Engineer: This site mixes greasy patches, such as leucines on a helix, with acidic and basic side chains and an exposed loop. How does an antibody cover the former without leaving polar groups unpartnered?

Analyst: That is the problem posed by our target, a domain annotated as a bacterial HicB-like antitoxin. Every structure and outcome here is computed, so binding effects are informed guesses rather than measurements.

Engineer: The target sequence is MPKSPTGFSLAIEYFREEDGRWLADIAALPGVTAYGRTRKQATAAVQALALRLIADRLEHGETVPGPMNVSFIAA

The starting antibody Fv is VH: QVQLQESGAELVRPGASVKLSCKASGYTFAIYTMNWVKQRPGQGLEWIGNILTYRGIINYNQKFKDKATLTVDKSSNTAYIQLSSPTSEDSAVYYCTRPGAEGQYWGQGTTLTVSA VL: DIQLTQSPALMSASPGEKVTMTCSASSSVLYIYWYQQKPRSSPKPWIYLTSNLESGVPARFSGSGSGTSYSLTISSMEAEDAATYYCQQYKGRRLTFGGGTKLELK

Structure prediction before any mutation:
Amino acid sequence: MPKSPTGFSLAIEYFREEDGRWLADIAALPGVTAYGRTRKQATAAVQALALRLIADRLEHGETVPGPMNVSFIAA
Amino acid sequence: QVQLQESGAELVRPGASVKLSCKASGYTFAIYTMNWVKQRPGQGLEWIGNILTYRGIINYNQKFKDKATLTVDKSSNTAYIQLSSPTSEDSAVYYCTRPGAEGQYWGQGTTLTVSA
Amino acid sequence: DIQLTQSPALMSASPGEKVTMTCSASSSVLYIYWYQQKPRSSPKPWIYLTSNLESGVPARFSGSGSGTSYSLTISSMEAEDAATYYCQQYKGRRLTFGGGTKLELK
Repeated sequence: MPKSPTGFSLAIEYFREEDGRWLADIAALPGVTAYGRTRKQATAAVQALALRLIADRLEHGETVPGPMNVSFIAA
Repeated sequence: QVQLQESGAELVRPGASVKLSCKASGYTFAIYTMNWVKQRPGQGLEWIGNILTYRGIINYNQKFKDKATLTVDKSSNTAYIQLSSPTSEDSAVYYCTRPGAEGQYWGQGTTLTVSA
Repeated sequence: DIQLTQSPALMSASPGEKVTMTCSASSSVLYIYWYQQKPRSSPKPWIYLTSNLESGVPARFSGSGSGTSYSLTISSMEAEDAATYYCQQYKGRRLTFGGGTKLELK
């Protein structure tokens, strides 16, 4: 099977609510959704929630999506 | 270890409001959605709604929006469902569930019996 | 709101038979989860992300599908497989369950 040097990708789905809010949802991480007045705001919120959730799962020994590749660049 | 410990079985009279609890441990309570699911004897699973503590957002199945009220107490890591004006139709097992990568974590269920 | 329709509602199988049950979604979904439930027990996660078996699930189980059409298959029925199976999806913060397929030992 081919290897991915970047690990895994999490697709974001977008929906428009009746009140005009944007909903962003990551189906591969059940329960990870967020609202925003704009699509950009919903995206940022759902990304932040996903990162918090993945960090929490790592800290507590829960399963996370595939191998992760994270780079930190020294200034 | 994720654990969801639900309150004990309840026997109530019709119309007497009842509040069921789900105490969570083994994870950061505030950032996960808590779902509530109803199952009547011999019947299927019905999603009631969920609450996302991180943003204070509550989402109800339309069928239950006038029946159920979902709340949380972050200081005790406990989620609650309150059922207004219970009838025999509300007699069921109530589960709390938390999403995980491999499906939902389930509480053991609370049996509610609404007597005639 | 997405509706999940499971078929058949009730089925029987003899030991060794192949069993297939279906879960149809009213609109396209990305993933389906399956749960096994026996009487007086909470539902147990069984198959996640459409095709991945939970730890401890026998290899005779498999899940497949995409879009609106999904299935759970048991390659060779065993007595312990008699249970009710529910499919579930999670989209837009809303959980939806199918009505269940009750599988009985013939």

Numbering is sequential along each chain. H: and L: mark the antibody's heavy and light chains; unprefixed residues are the target's.

Would swapping the starting design for a candidate with H:Tyr32Trp, H:Arg98Glu and H:Pro99Ile improve our hit?

Analyst: No, a large predicted setback, with no reliable pose. Originally H:Tyr32 hydrogen-bonds to Asp56, H:Arg98 forms a salt bridge with Glu62, and H:Pro99 rests against Pro30. Putting an acid opposite Glu62 could be costly, but the edits can't be separated.

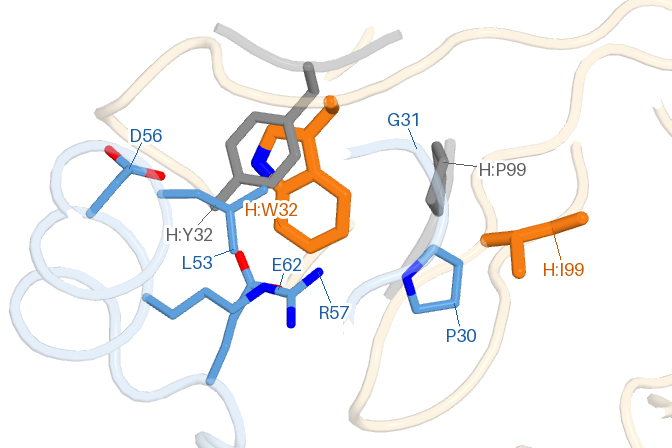
H:Tyr32Trp and H:Pro99Ile laid onto the earlier pose near Pro30, Asp56 and Arg57, with old side chains gray, new ones orange and target residues blue. These views use one predicted model apiece and draw its polar contacts as dashes; some don't hold up in repeat predictions, and the text doesn't count them.

Engineer: What consequence do H:Ile31Val, H:Arg98Lys and L:Tyr31Phe have for binding?

Analyst: Predicted binding becomes much weaker, again without a trustworthy pose. H:Ile31 originally lies against Arg52, Leu53 and Asp56, and L:Tyr31 against Ala27 and Ala28. Even conservative edits can add up. Both poorly posed candidates replace H:Arg98, which is suggestive but not proof.

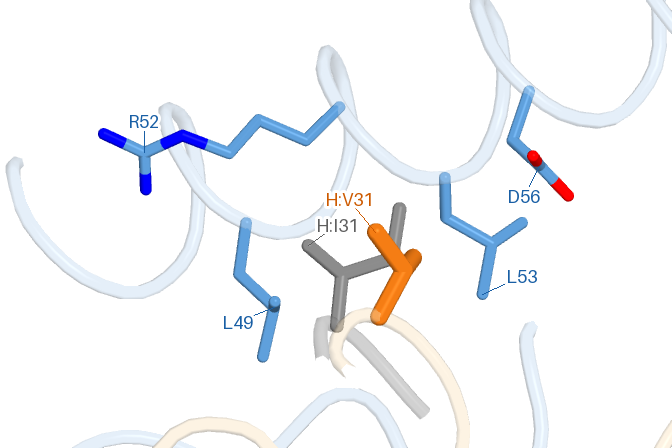
H:Ile31Val near Leu49, Arg52, Leu53 and Asp56.

Engineer: Tighter or looser after H:Gly100Ser?

Analyst: Neither, really, in the predictions. Like glycine, serine in this CDR-H3 position only grazes Pro30 and Arg57. The H:Pro99 backbone gains a hydrogen bond to Arg57, while H:Tyr54 loses packing against Arg52. We keep glycine.

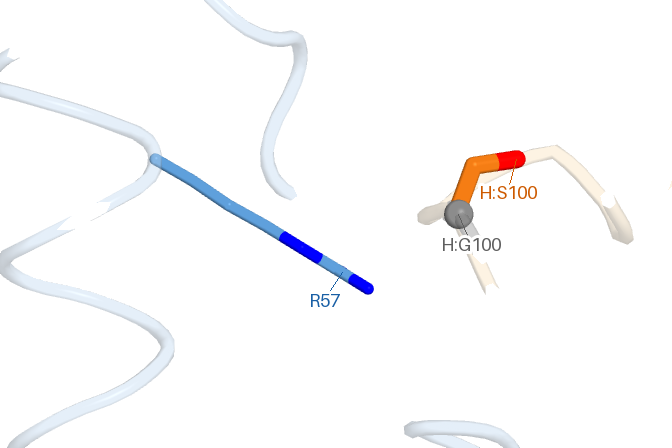
H:Gly100Ser beside Arg57.

Engineer: What happens to binding when the antibody carries L:Arg93Gly?

Analyst: It is predicted to improve. The CDR-L3 arginine lies across Leu23 and Thr33; glycine gives that up and hydrogen-bonds to Asp25 through its backbone. Its flexibility may let the loop settle against this strand. This becomes the best design so far.

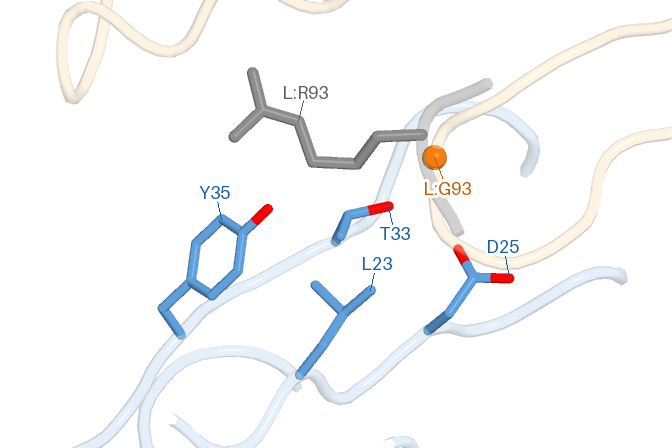
L:Arg93Gly near Leu23, Asp25 and Thr33.

Engineer: Would adding H:Arg55Tyr improve our hit?

Analyst: Yes, a predicted improvement, and we carry it forward. The CDR-H2 arginine has no consistent partner. Tyrosine nestles against Ala34, Ala45 and Leu49 and hydrogen-bonds to the Ala45 backbone. A ring with a polar tip plausibly suits this nonpolar patch better than a charge does.

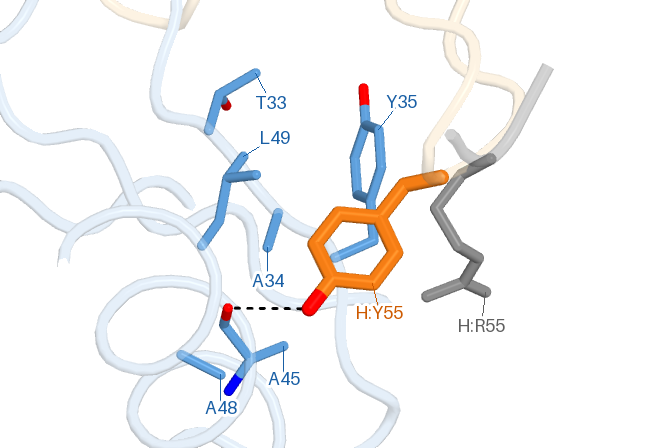
H:Arg55Tyr among Ala34, Ala45 and Leu49.

Engineer: What follows from H:Tyr54Leu, H:Pro99Asp and H:Gln104Asn together?

Analyst: Predicted binding is essentially unchanged, so none is kept. H:Leu54 still touches Arg52 but lacks tyrosine's hydrogen bond to it and its contact with Leu49. H:Asp99 reaches Gly31 as well as Pro30, while H:104 stays uninvolved. Gains and losses may cancel.

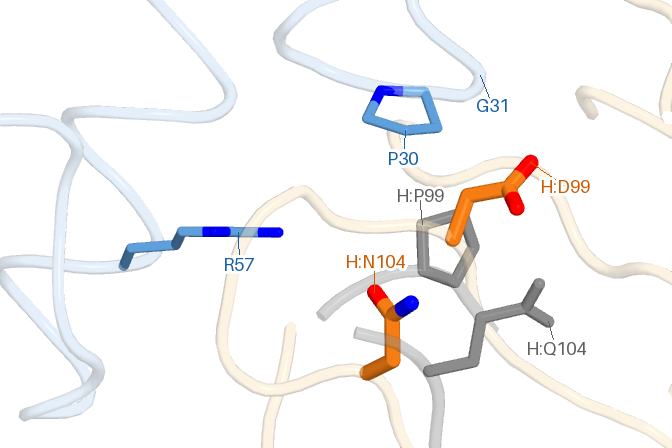
H:Pro99Asp and H:Gln104Asn, with Pro30, Gly31 and Arg57.

Engineer: Tighter or looser with H:Pro99Asp, H:Gly103Ser and L:Glu54Gln?

Analyst: Tighter, by prediction, and all three join the best design so far. H:Asp99 again extends to Gly31. Where glycine had no partner, H:Ser103 leans on Arg57 and hydrogen-bonds to Glu62. H:Glu102 gains a salt bridge with Arg57, though H:Tyr105 lets go of Glu62. Neither residue at L:54 engages the target steadily. Better polar pairing may explain the gain, but this candidate alone can't assign credit.

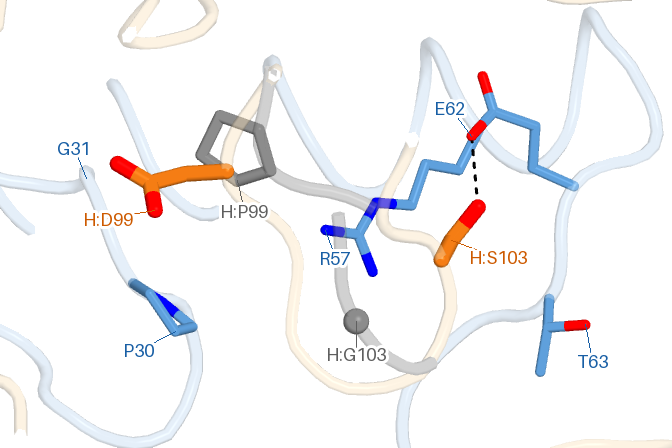
H:Pro99Asp and H:Gly103Ser near Pro30, Gly31, Arg57 and Glu62.

Engineer: How does binding fare with H:Asp99Glu, H:Gly100Glu and L:Gly93Leu?

Analyst: It is expected to deteriorate sharply. H:Glu99 loses Gly31 and hardly reaches Pro30. L:Leu93 touches Thr33 but forfeits the backbone bond to Asp25. H:Glu100 does gain contacts with Leu53 and Arg57, yet H:Tyr55 loses its bond to Ala45. The added bulk may shift the whole fit.

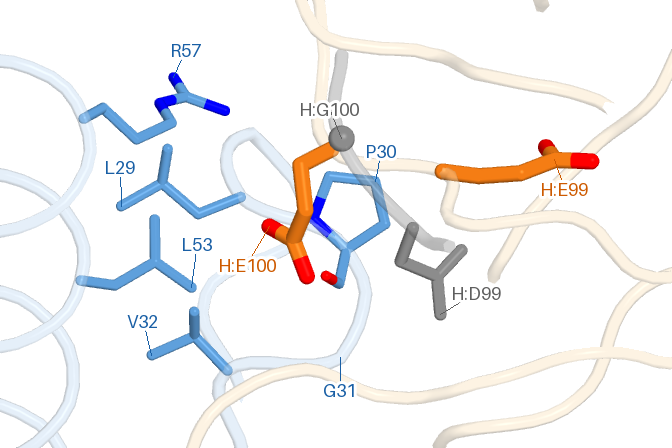
H:Gly100Glu and H:Asp99Glu near Pro30, Gly31, Leu53 and Arg57.

Engineer: Would switching to H:Ala101Ser be a step up?

Analyst: No, a lateral change in the predictions, so alanine stays. Serine trades contact with Pro30 for a hydrogen bond to the Ala28 backbone. L:Gly92 gains a backbone bond to Asp25, but the salt bridge from H:Glu102 to Arg57 disappears.

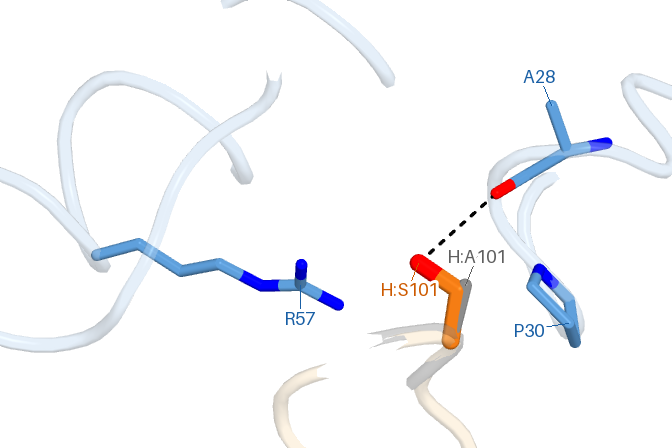
H:Ala101Ser near Ala28, Pro30 and Arg57.

Engineer: What do H:Ser103Asn, L:Tyr90Ser and L:Gly92Ala do to binding?

Analyst: Little, as modelled, and we keep none. L:Tyr90 spans Asp25, Ala27, Pro30 and Gly31, with hydrogen bonds that serine gives up. In possible compensation, L:Ala92 meets Phe15 and bonds to Asp25 through its backbone. H:Asn103 stays against Arg57 and Glu62, moving its hydrogen bond to the Thr63 backbone.

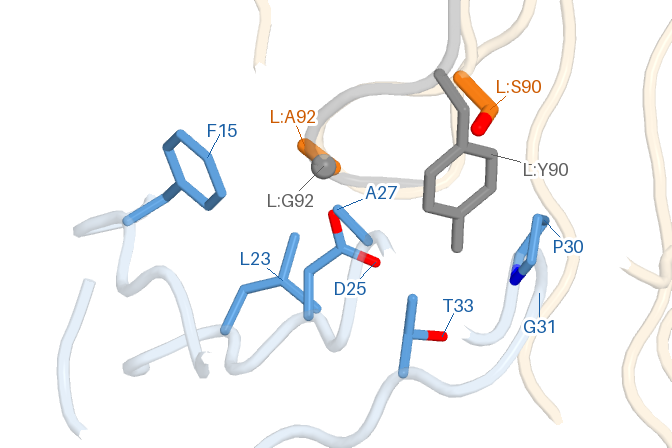
L:Tyr90Ser and L:Gly92Ala near Phe15, Asp25, Pro30 and Gly31.

Engineer: Tighter or looser after H:Ser103Gly alone?

Analyst: Much looser, the predictions say. Glycine abandons Arg57 and Glu62, and H:Tyr105 regaining its bond to Glu62 doesn't make up for it. Farther away, H:Ile31 and H:Leu52 lose Leu49. This isolates the serine's value in the current design, where it likely steadies the pose.

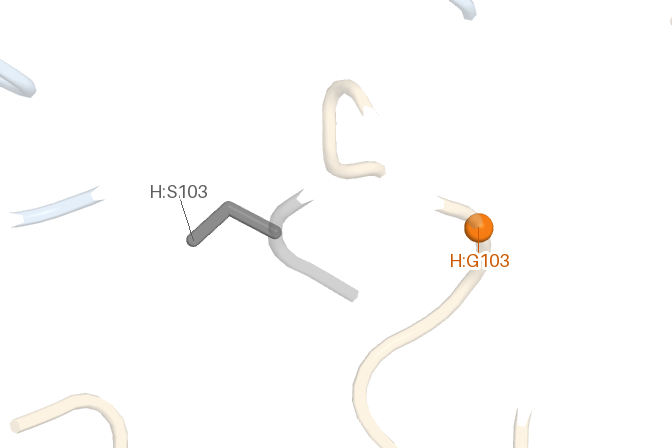
H:Ser103Gly, with the old binder laid onto the new pose and no target residue close enough to draw.

Engineer: What happens with H:Tyr27Arg, L:Leu30Pro and L:Gly92Phe?

Analyst: Binding probably deteriorates, going by the prediction. H:Arg27 turns marginal contacts into salt bridges with Asp56 and Glu62, and L:Phe92 spreads over Phe15, Leu23 and their neighbours. But L:Pro30 loses Glu13, and H:Thr28 loses its hydrogen bonds to Asp56. Attractive new contacts may be displacing established ones.

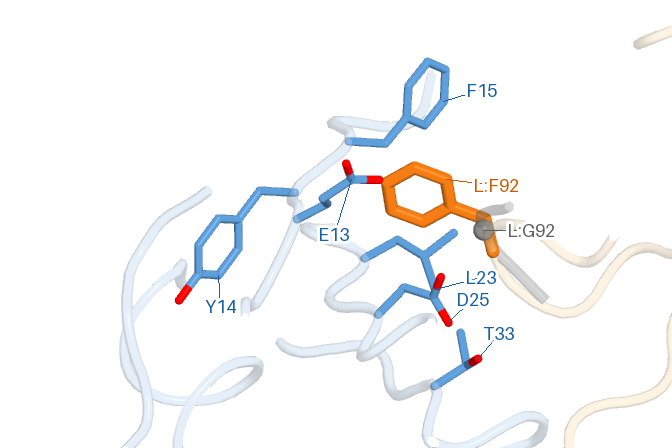
L:Gly92Phe near Glu13, Phe15, Leu23 and Asp25.

Engineer: Would H:Tyr54Met improve on the best design so far?

Analyst: No, it is predicted to be a sideways move, and tyrosine stays. Methionine remains against Arg52 but drops the hydrogen bond and the Leu49 contact. As leucine hinted, the hydroxyl seems dispensable.

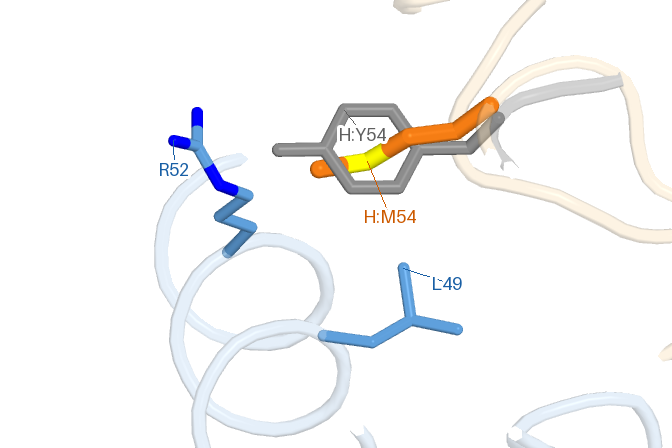
H:Tyr54Met beside Leu49 and Arg52.

Engineer: What effect does L:Leu30Tyr have?

Analyst: Essentially none on predicted binding, so leucine stays. Both CDR-L1 side chains touch Glu13 and Ala27, and the ring finds no new partner. L:Lys91 gains contact with Glu13, while L:Tyr33 loses its bond to the Ala27 backbone.

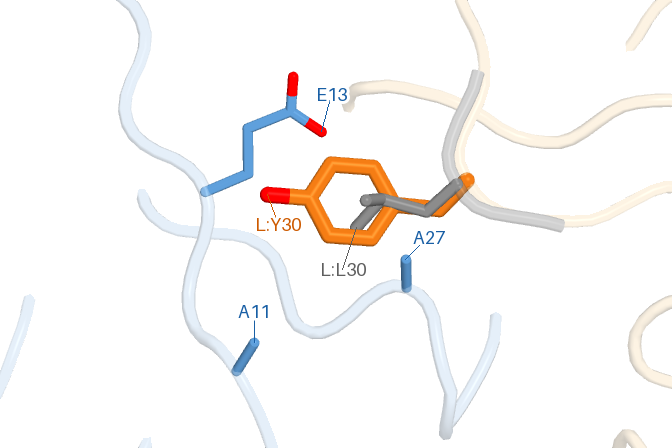
L:Leu30Tyr near Ala11, Glu13 and Ala27.

Engineer: Tighter or looser with H:Asp99Asn?

Analyst: Looser, as computed. Asparagine keeps Pro30 but loses Gly31, and H:Tyr55 comes away from Ala45. The side chains are similar in size, so charge or hydrogen-bonding pattern may matter, though the contacts don't show how. Glutamate's result, albeit alongside other edits, hints that charge alone isn't enough.

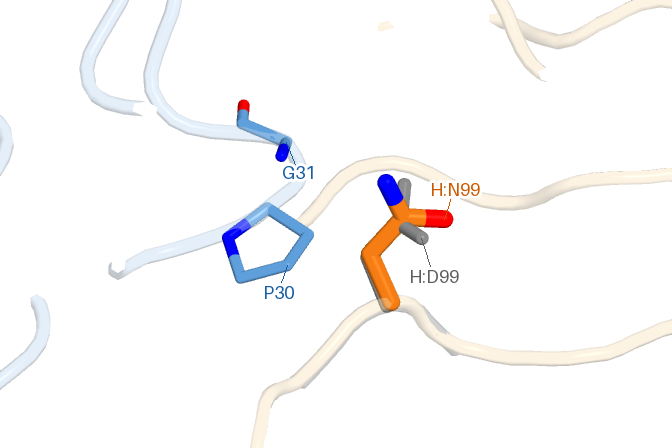
H:Asp99Asn beside Pro30 and Gly31.

Engineer: And how does binding respond to H:Leu52Arg, H:Gly100Pro and L:Leu49Asn?

Analyst: It is predicted to fall steeply. H:Arg52 leaves Leu49 for Thr33, L:Asn49 only skims Ala28 where leucine sat snugly, and H:Pro100 presses against Pro30. H:Tyr55 again loses Ala45. Weaker nonpolar packing or a stiffer loop could be responsible.

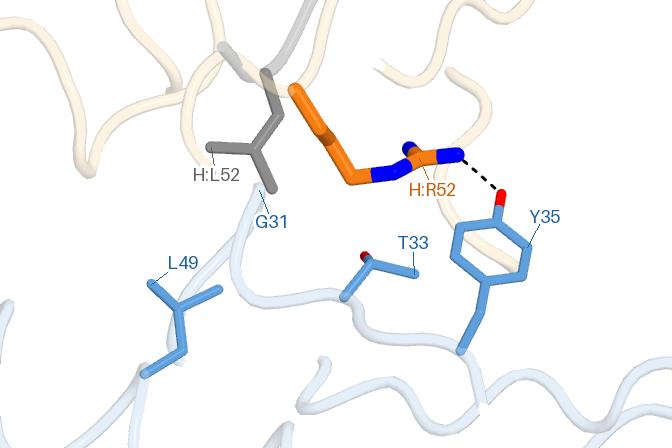
H:Leu52Arg near Thr33, Tyr35 and Leu49.

Engineer: Which design is best overall?

Analyst: The one carrying L:Arg93Gly, H:Arg55Tyr, H:Pro99Asp, H:Gly103Ser and L:Glu54Gln. It is predicted to bind far better than the start, with a confidently modelled interface.

Its sequence is VH: QVQLQESGAELVRPGASVKLSCKASGYTFAIYTMNWVKQRPGQGLEWIGNILTYYGIINYNQKFKDKATLTVDKSSNTAYIQLSSPTSEDSAVYYCTRDGAESQYWGQGTTLTVSA VL: DIQLTQSPALMSASPGEKVTMTCSASSSVLYIYWYQQKPRSSPKPWIYLTSNLQSGVPARFSGSGSGTSYSLTISSMEAEDAATYYCQQYKGGRLTFGGGTKLELK

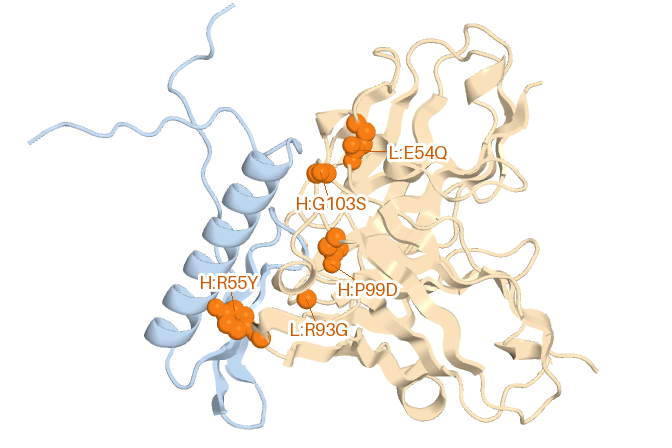
The whole final complex, target pale blue and binder pale orange, with side chains that differ from the start as orange spheres.

Engineer: So what does this target want from a binder?

Analyst: The predictions favor nonpolar cover around Ala45, Leu49 and Leu53, supplied by tyrosine at H:55 alongside H:Ile31 and H:Leu52. They favor aspartate at H:99 against Pro30 and Gly31, a polar side chain such as serine at H:103 between Arg57 and Glu62, and glycine at L:93, with its backbone facing Asp25.

H:Thr28 and H:Tyr32 bonding to Asp56, and H:Arg98 pairing with Glu62, look worth preserving, though none is tested alone. H:54, H:101 and L:30 tolerate the single edits tried, without predicted gain.

The predictions argue against glycine at H:103, asparagine at H:99 and a return to arginine at H:55 or L:93. Less certainly, they warn against anything much beyond serine's size at H:100, and against new contacts that pull the heavy chain off Ala45, Leu49 or Asp56.